# Reading the interface of a minibinder for a YdaS family protein

The starting design is an 89-residue, three-helix minibinder modelled against a YdaS family helix-turn-helix protein from Laribacter hongkongensis. All structures and binding effects here are computed predictions, so they may be mistaken.

Target sequence: MTLAEYFKKHRGRRVPMAKAMGIDPVYLSQMSCGSKPVPVHRALQIADLTQGEVSVSELRSDLSWLEVKVDFAQAAGHTPRRSLPVAD

Starting binder: MSEKEKKFLIATIKGQTIAIQEFRHLVKKYDEDPDDAYELLTNEMLENYKEALERFKNDPKAREILKESFEESLKELKQMVKEVKEEQQ

Modelled complex:
Amino acid sequence: MTLAEYFKKHRGRRVPMAKAMGIDPVYLSQMSCGSKPVPVHRALQIADLTQGEVSVSELRSDLSWLEVKVDFAQAAGHTPRRSLPVAD
Amino acid sequence: MSEKEKKFLIATIKGQTIAIQEFRHLVKKYDEDPDDAYELLTNEMLENYKEALERFKNDPKAREILKESFEESLKELKQMVKEVKEEQQ
Repeated sequence: MTLAEYFKKHRGRRVPMAKAMGIDPVYLSQMSCGSKPVPVHRALQIADLTQGEVSVSELRSDLSWLEVKVDFAQAAGHTPRRSLPVAD
Repeated sequence: MSEKEKKFLIATIKGQTIAIQEFRHLVKKYDEDPDDAYELLTNEMLENYKEALERFKNDPKAREILKESFEESLKELKQMVKEVKEEQQ
């Protein structure tokens, strides 16, 4: 489904999703209504956060080749290293 | 593209999103200087980006989305630094 359809089906999820993404809710609304493009890294993130109800190809029609329907890869691969000072 | 290569590409791009989210954590929770956090995260993002470009050296489609994702991620991070500095005033 489209991201706009997703928010219509699941009322009240826009603000929590924007918080989880670390973005302004206005920016998320702009992507949802099509007034701003959806970058690749945000398309993947939204697809994950919606548990596939909004697919990558729905957000980016040029990226249908990139989808993984059963997602064993989302937690695998590159984990950002923390090279920063220890918090404690 | 094999499933293994697709998974590696996706993981690289997701790592950029994780780095962006980590910026807020470093600055807001640990009181890191936003410029220092930016430098640290972008150095890590750049190293991962270079590795991925080498792996996909013969795949223009993969290289194009890697470039888009990296450039857009850097742009977002630069904007976050600016916003945090304005909030500190």

Helices 1 and 3 make most of the contacts. The binder's Leu9, Ile10, Ile13 and Ile65 cover a nonpolar patch formed by the target's Val40, Leu44, Trp65 and Leu66. Around it, the binder's Lys14, Glu68 and Glu76 form salt bridges with the target's Asp48, Arg60 and Arg42, respectively.

Each trial makes changes to the baseline, meaning the best binder so far.

## Trial 1: Glu5Asp and Lys61Arg

Glu5, in helix 1, has no lasting contact with the target, while Lys61, in helix 3, lies against target Trp65.

The changes render the binder neither more nor less potent in the prediction, so the baseline stays. Asp5 remains free, and Arg61 keeps the tryptophan contact. Both swaps conserve charge, and either long basic side chain can plausibly lie along an aromatic ring.

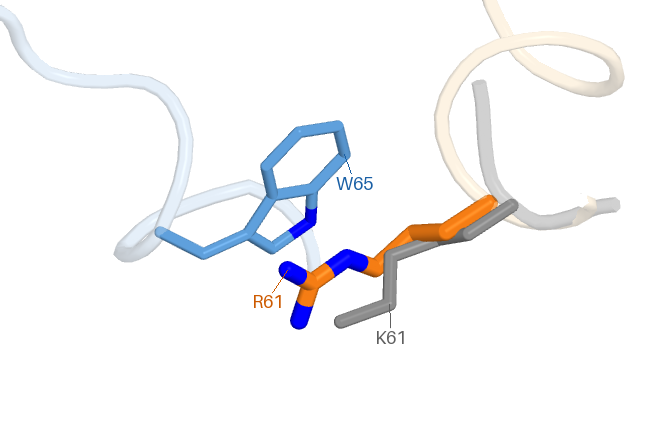
Lys61Arg beside target Trp65, with the old side chain gray, the new one orange and target residues blue. Each close-up shows one of several predicted models, with close polar atoms joined by dashes; only those that persist from model to model count as bonds in the text.

## Trial 2: Lys14Leu and Glu51Arg

Lys14, in helix 1, pairs with target Asp48, and Glu51, in helix 2, grazes target His78.

The computed verdict is inconsequential, and neither change is kept. Leu14 rests against target Leu44 and Gln45, and Arg51 makes no lasting contact. The binder repositions, with Leu9 and Ile65 leaving target Leu66. Nonpolar packing may roughly compensate for the lost salt bridge.

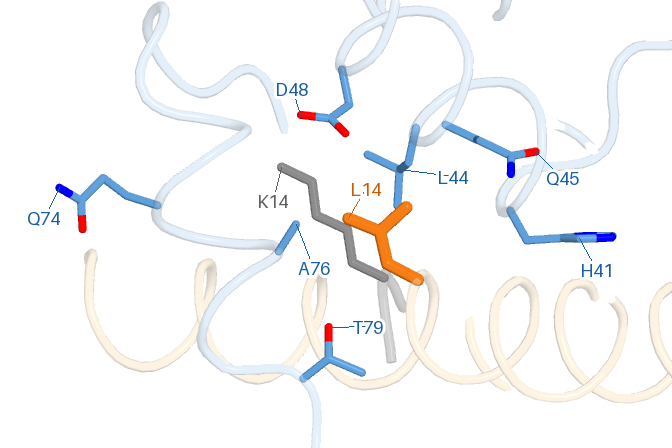
Lys14Leu with target His41, Leu44, Gln45 and Asp48.

## Trial 3: Ile13Leu, Glu32Asp, Glu44Val and Glu72Arg

Ile13, in helix 1, nestles among target Val40, His41 and Leu44, while Glu32 sits free in a loop. Glu44, in helix 2, brushes target Arg81, and Glu72, in helix 3, meets target Pro39.

Predicted binding shows a large decrease, and the variant is dropped. It cannot be placed reliably on the target, so there are no new contacts to interpret. Reshaping position 13 or putting a positive charge near target Arg42 could be responsible, but neither is isolated.

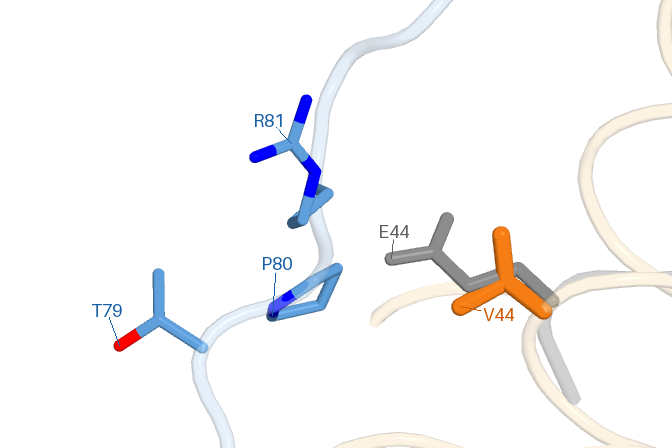
Glu44Val, overlaid on the baseline pose, with target Thr79, Pro80 and Arg81.

## Trial 4: Met1Ile and Thr17Gln

Met1, at the binder's tip, touches target Trp65, and Thr17, in helix 1, touches target Gln45.

The pair is predicted to render the binder much less potent and is discarded. Ile1 keeps the tryptophan contact, and Gln17 reaches target His41 as well as Gln45. The contacts do not explain the loss, though glutamine may fit this spot less well than compact threonine.

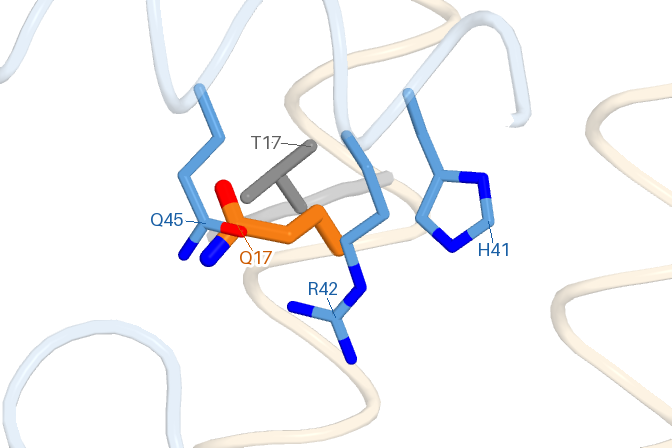
Thr17Gln with target His41, Arg42 and Gln45.

## Trial 5: Lys14Leu, Lys61Arg, Ser69Ala and Glu72Asp

Lys14 bridges to target Asp48. Along helix 3, Lys61 meets target Trp65, Ser69 skims target Val40 and His41, and Glu72 meets target Pro39.

The computed verdict is beneficial, and all four changes enter the baseline. Leu14 trades the salt bridge for target Leu44 and Gln45, Ala69 settles against target Val40, and Arg61 and Asp72 keep their predecessors' partners. Lys14Leu and Lys61Arg each appeared in a neutral trial, so the smaller residues at 69 and 72 may be what helps, perhaps by seating helix 3 better.

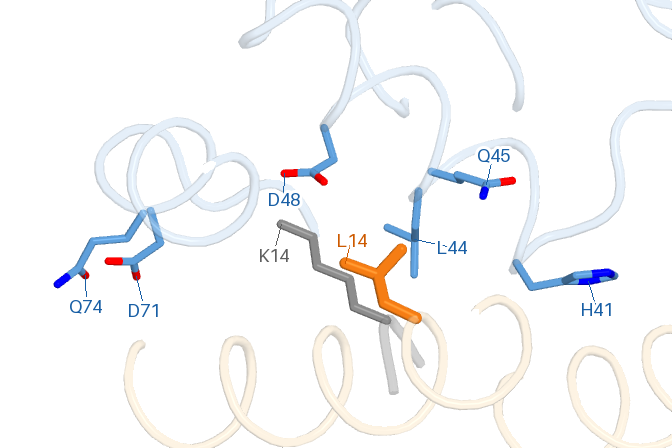
Lys14Leu with target His41, Leu44, Gln45 and Asp48.

## Trial 6: Leu14Lys and Leu26Met

Both positions are in helix 1. Leu14 contacts target Leu44 and Gln45, while Leu26 has no regular partner in this baseline.

The predicted effect on binding is essentially none, so both leucines stay. Lys14 restores the bridge to target Asp48, and Met26 remains free. The binder slides, taking Thr17 off target His41 and Gln45 but returning Ile65 to target Leu66. Position 14 seems to accept either a charge pair or nonpolar packing.

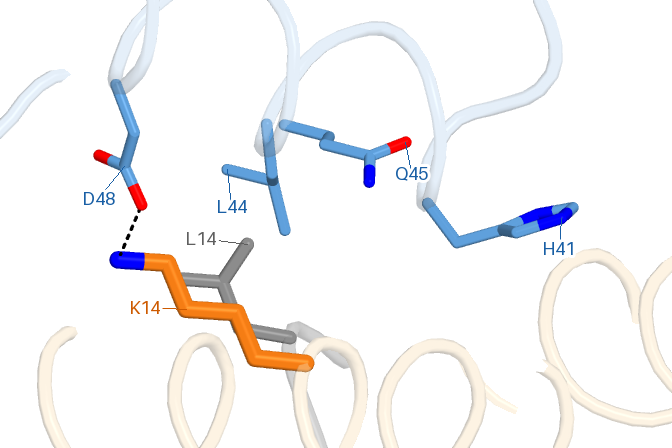
Leu14Lys with target His41, Leu44, Gln45 and Asp48.

## Trial 7: Ile10Leu and Ala62Phe

Ile10, in helix 1, sits among target Leu44, Leu66 and Val68. Ala62, in helix 3, just reaches target Trp65.

These changes render the binder far less potent in the prediction and are left behind. Leu10 exchanges target Leu66 for Val70, and Phe62 presses against target Trp65, which the binder's Leu9 no longer touches. Leu14 and Thr17 also lose target Gln45. The bulky ring or the altered branching may disturb a close fit.

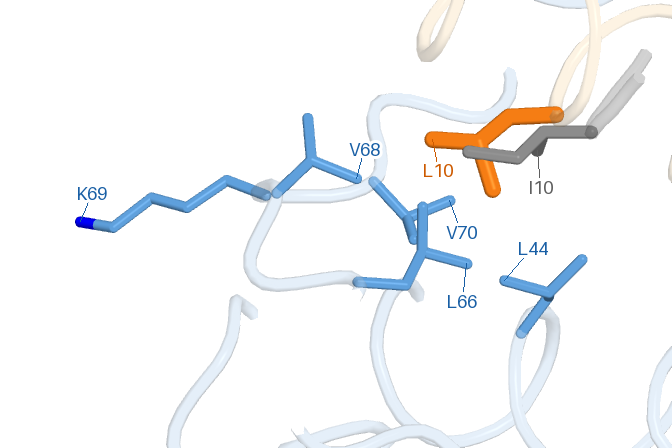
Ile10Leu with target Leu44, Leu66, Val68 and Val70.

## Trial 8: Tyr30Trp and Arg61Ile

Tyr30, in helix 1, touches target Val86, and Arg61 lies along target Trp65.

The computed verdict is detrimental, so the baseline holds. Trp30 contacts target Ala87 and Asp88 instead, and Ile61 still meets the tryptophan. Isoleucine cannot make a cation–π interaction with that ring, which could matter, although Trp30 may contribute too.

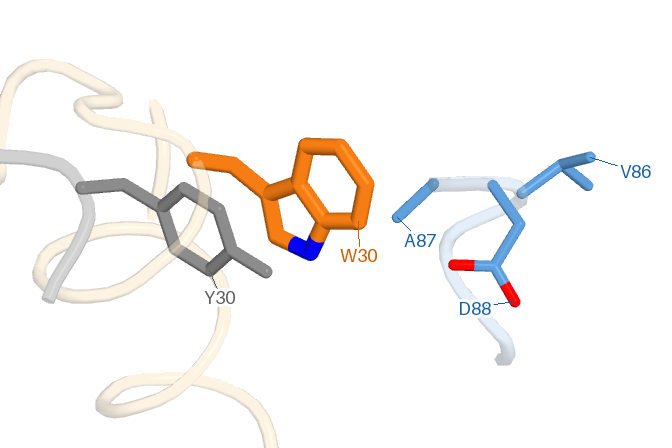
Tyr30Trp with target Val86, Ala87 and Asp88.

## Trial 9: Arg61Val and Glu68Arg

In helix 3, Arg61 contacts target Trp65, while Glu68 leans on target Val40 and pairs with target Arg60.

Predicted binding decreases sharply, and neither change survives. No trustworthy bound arrangement emerges. Arg68 would put a positive charge opposite target Arg60, making repulsion a likely cause, but position 61 loses its long basic side chain at the same time.

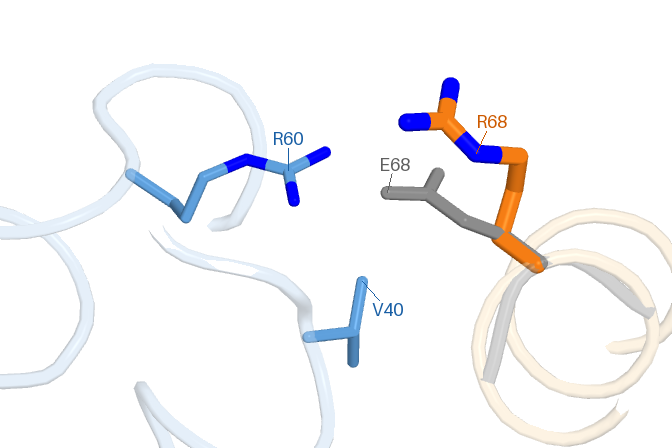
Glu68Arg, overlaid on the baseline pose, with target Val40 and Arg60.

## Trial 10: Ile18Arg and Val84Ile

Neither Ile18, in helix 1, nor Val84, in helix 3, holds a contact with the target.

The pair renders the binder more potent in the prediction and joins the baseline. Neither new side chain engages the target, so any effect is presumably indirect. The binder's Gln21 gains a hydrogen bond to target Gln45, Glu68 regains one to the target's Val40 backbone, and Ile65 meets target Leu66. Meanwhile, Leu9 and Ile13 lose some nonpolar contacts.

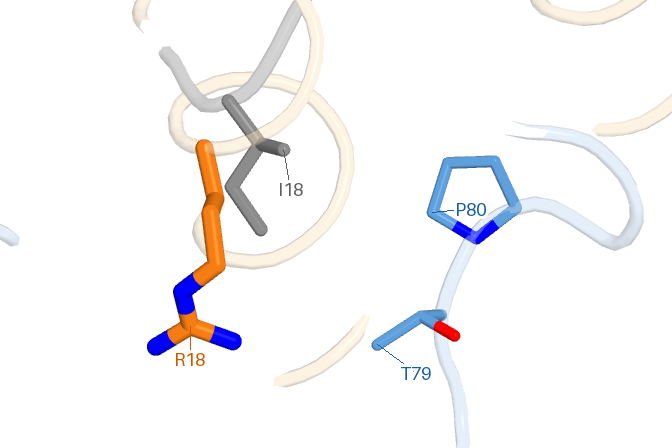
Ile18Arg with target Thr79 and Pro80.

## Trial 11: Lys7Glu, Leu14Lys, Glu44Gln and Arg61Asn

Lys7, in helix 1, touches target Val68, and Leu14 touches target Leu44, Gln45 and Asp48. Glu44 contacts target Arg82 and hydrogen-bonds to the target's Ser83 backbone, while Arg61 meets target Trp65.

The computed verdict is strongly detrimental, and the set is dropped. Glu7 and Gln44 lose their partners, Lys14 bridges to target Asp48, and Asn61 stays by the tryptophan as the binder moves. Leu14Lys was tolerated earlier, so the other three changes are likelier causes.

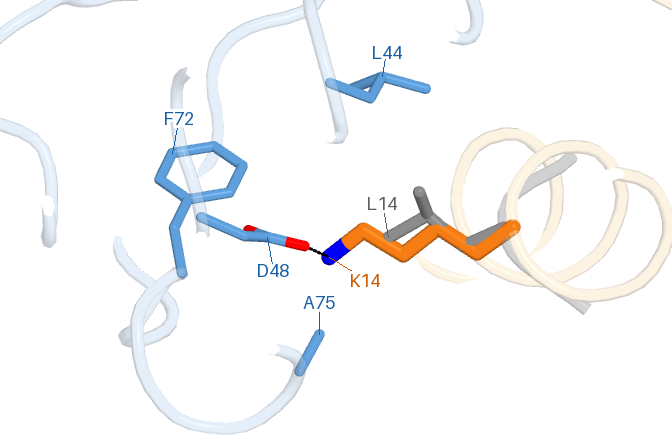
Leu14Lys, with the old binder overlaid on the new pose, beside target Leu44, Asp48, Phe72 and Ala75.

## Trial 12: Gln21Ser and His25Glu

In helix 1, Gln21 touches target Met21 and hydrogen-bonds to target Gln45 and the Ala20 backbone. His25 has no regular partner.

Predicted binding increases, and both changes are carried forward. Ser21 hydrogen-bonds to target Arg42, Gln45 and the Met21 backbone, while Glu25 lightly touches target Lys19. Neighboring Thr17 gains contact with target Arg42 and Gln45. The short hydroxyl side chain probably lets the helix settle into this polar site, and the new negative charge may help.

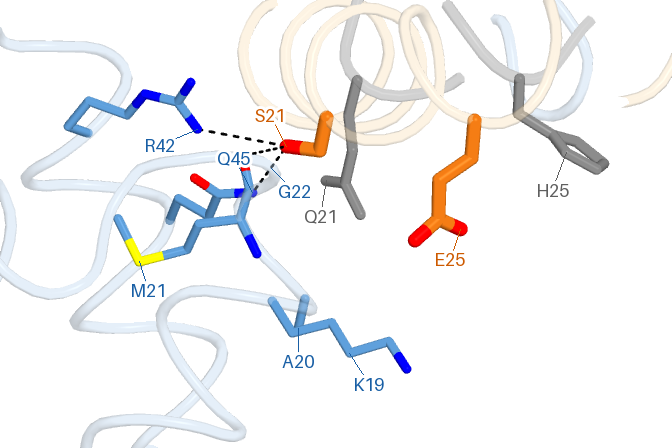
Gln21Ser and His25Glu with target Lys19, Ala20, Met21, Arg42 and Gln45.

## Trial 13: Ser21Pro, Leu41His, Ala69Val and Glu76Gln

Ser21 bonds to target Met21, Arg42 and Gln45, and Leu41, in helix 2, touches target Leu84. In helix 3, Ala69 skims target Val40 and His41, while Glu76 hydrogen-bonds to target His41 and pairs with Arg42.

The set is predicted to render the binder far less potent and is discarded. Its position on the target is uncertain. Proline removes the hydroxyl and can kink a helix, and glutamine cannot form a salt bridge, but their effects cannot be separated from the others.

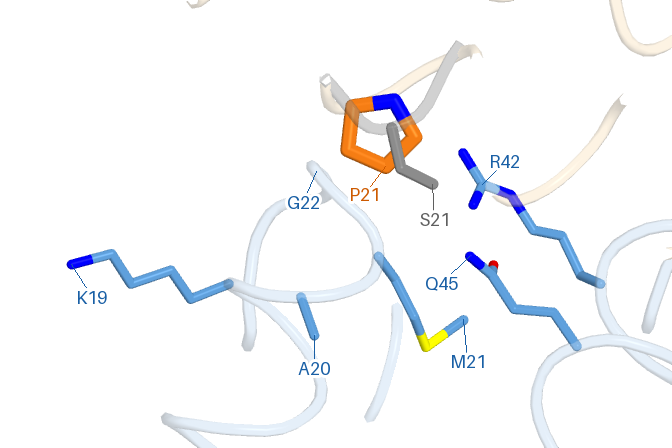
Ser21Pro, overlaid on the baseline pose, with target Met21, Arg42 and Gln45.

## Trial 14: Thr17Gln and Glu32Thr

Thr17 now fits against target His41, Arg42 and Gln45, while loop residue Glu32 is free.

The computed verdict is detrimental, leaving the baseline in place. Thr32 reaches target Pro85. Gln17 keeps target His41 and Gln45 but not Arg42, and Ser21 loses its bond to that arginine. Both variants carrying Gln17 have fared worse, suggesting that this site prefers a compact residue.

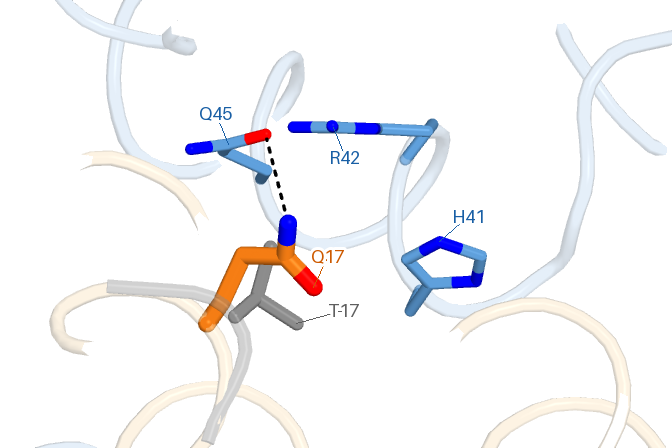
Thr17Gln with target His41, Arg42 and Gln45.

## Trial 15: Leu41Gln and Glu76Arg

Leu41 touches target Leu84, and Glu76 holds target His41 and Arg42.

Predicted binding shows a steep decrease, so the pair is not kept. Gln41 loses the nonpolar contact. Arg76 hydrogen-bonds to the target's Gly22 backbone but sits close to the like-charged Arg42. The binder moves, pulling Ser21 off target Met21. Turning a salt bridge into repulsion is a likely cause, possibly compounded by losing the leucine.

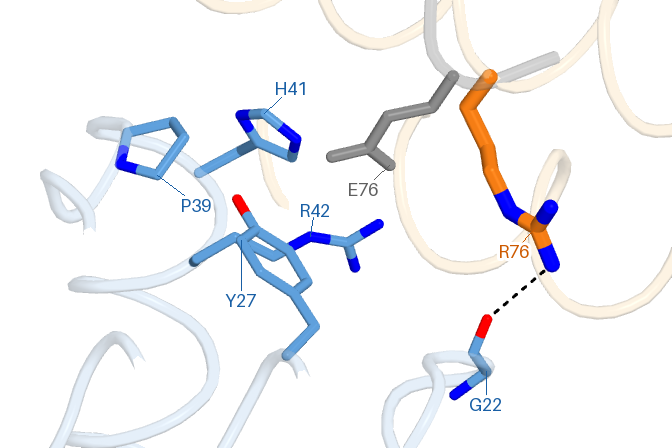
Glu76Arg with target Gly22, Pro39, His41 and Arg42.

## Trial 16: Glu32Thr and Ala69Leu

Glu32 has no target partner, and Ala69 lightly touches target Val40 and His41.

The changes render the binder less potent in the prediction and are dropped. Thr32 grazes target Pro85, and Leu69 pushes against target His41. Glu76 keeps its hydrogen bond but no longer lies snugly against that histidine, and Thr17 loses target Arg42. Crowding at 69 seems plausible, although Glu32Thr, also present in trial 14, cannot be excluded.

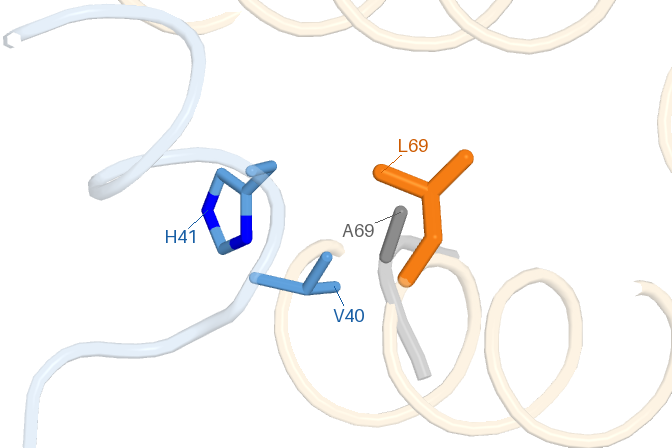
Ala69Leu with target Val40 and His41.

## Trial 17: Leu40Trp and Glu51Leu

In helix 2, Leu40 has no lasting target contact in this baseline, and Glu51 brushes target His78.

The computed verdict is inconsequential, and the baseline stands. Trp40 only skims target Ser83, and Leu51 finds no partner. Both positions appear too peripheral for added nonpolar surface to help.

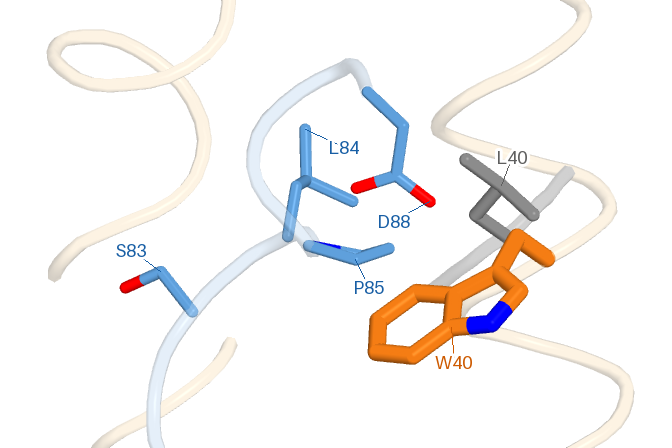
Leu40Trp with target Ser83, Leu84, Pro85 and Asp88.

## The final design

The best design comes from trial 12 and carries Lys14Leu, Ile18Arg, Gln21Ser, His25Glu, Lys61Arg, Ser69Ala, Glu72Asp and Val84Ile. It is predicted to bind far better than the start, with a confidently modelled interface.

Final binder: MSEKEKKFLIATILGQTRAISEFRELVKKYDEDPDDAYELLTNEMLENYKEALERFKNDPRAREILKEAFEDSLKELKQMVKEIKEEQQ

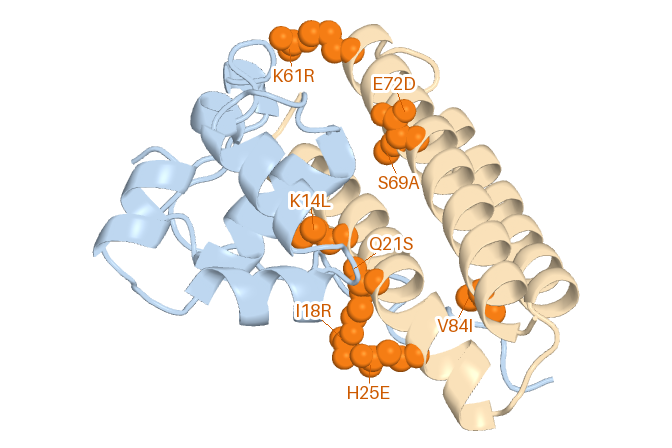
The final complex, with the target pale blue, the binder pale orange and side chains that differ from the start as orange spheres.

## What this target wants

The predictions favor a closely fitted nonpolar core, with the binder's Ile10, Ile13 and Ile65 covering the target's surface around Val40, Leu44, Trp65 and Leu66. Binder position 14 accepts leucine or lysine. At 61, they favor arginine or lysine beside target Trp65, since every variant with a shorter, uncharged residue there fares worse.

Around target His41, Arg42 and Gln45, they favor compact binder residues: threonine at 17, a hydrogen-bonding serine at 21 and alanine at 69. They also favor acidic residues at 68 and 76, facing target Arg60 and Arg42, with aspartate at 72 between them and Leu41 kept against target Leu84.

The things to avoid appear to be positive charge along that acidic stretch of helix 3, extra bulk at 17, 62 or 69, and proline at 21. Every trial combines changes, so each of these preferences remains an inference.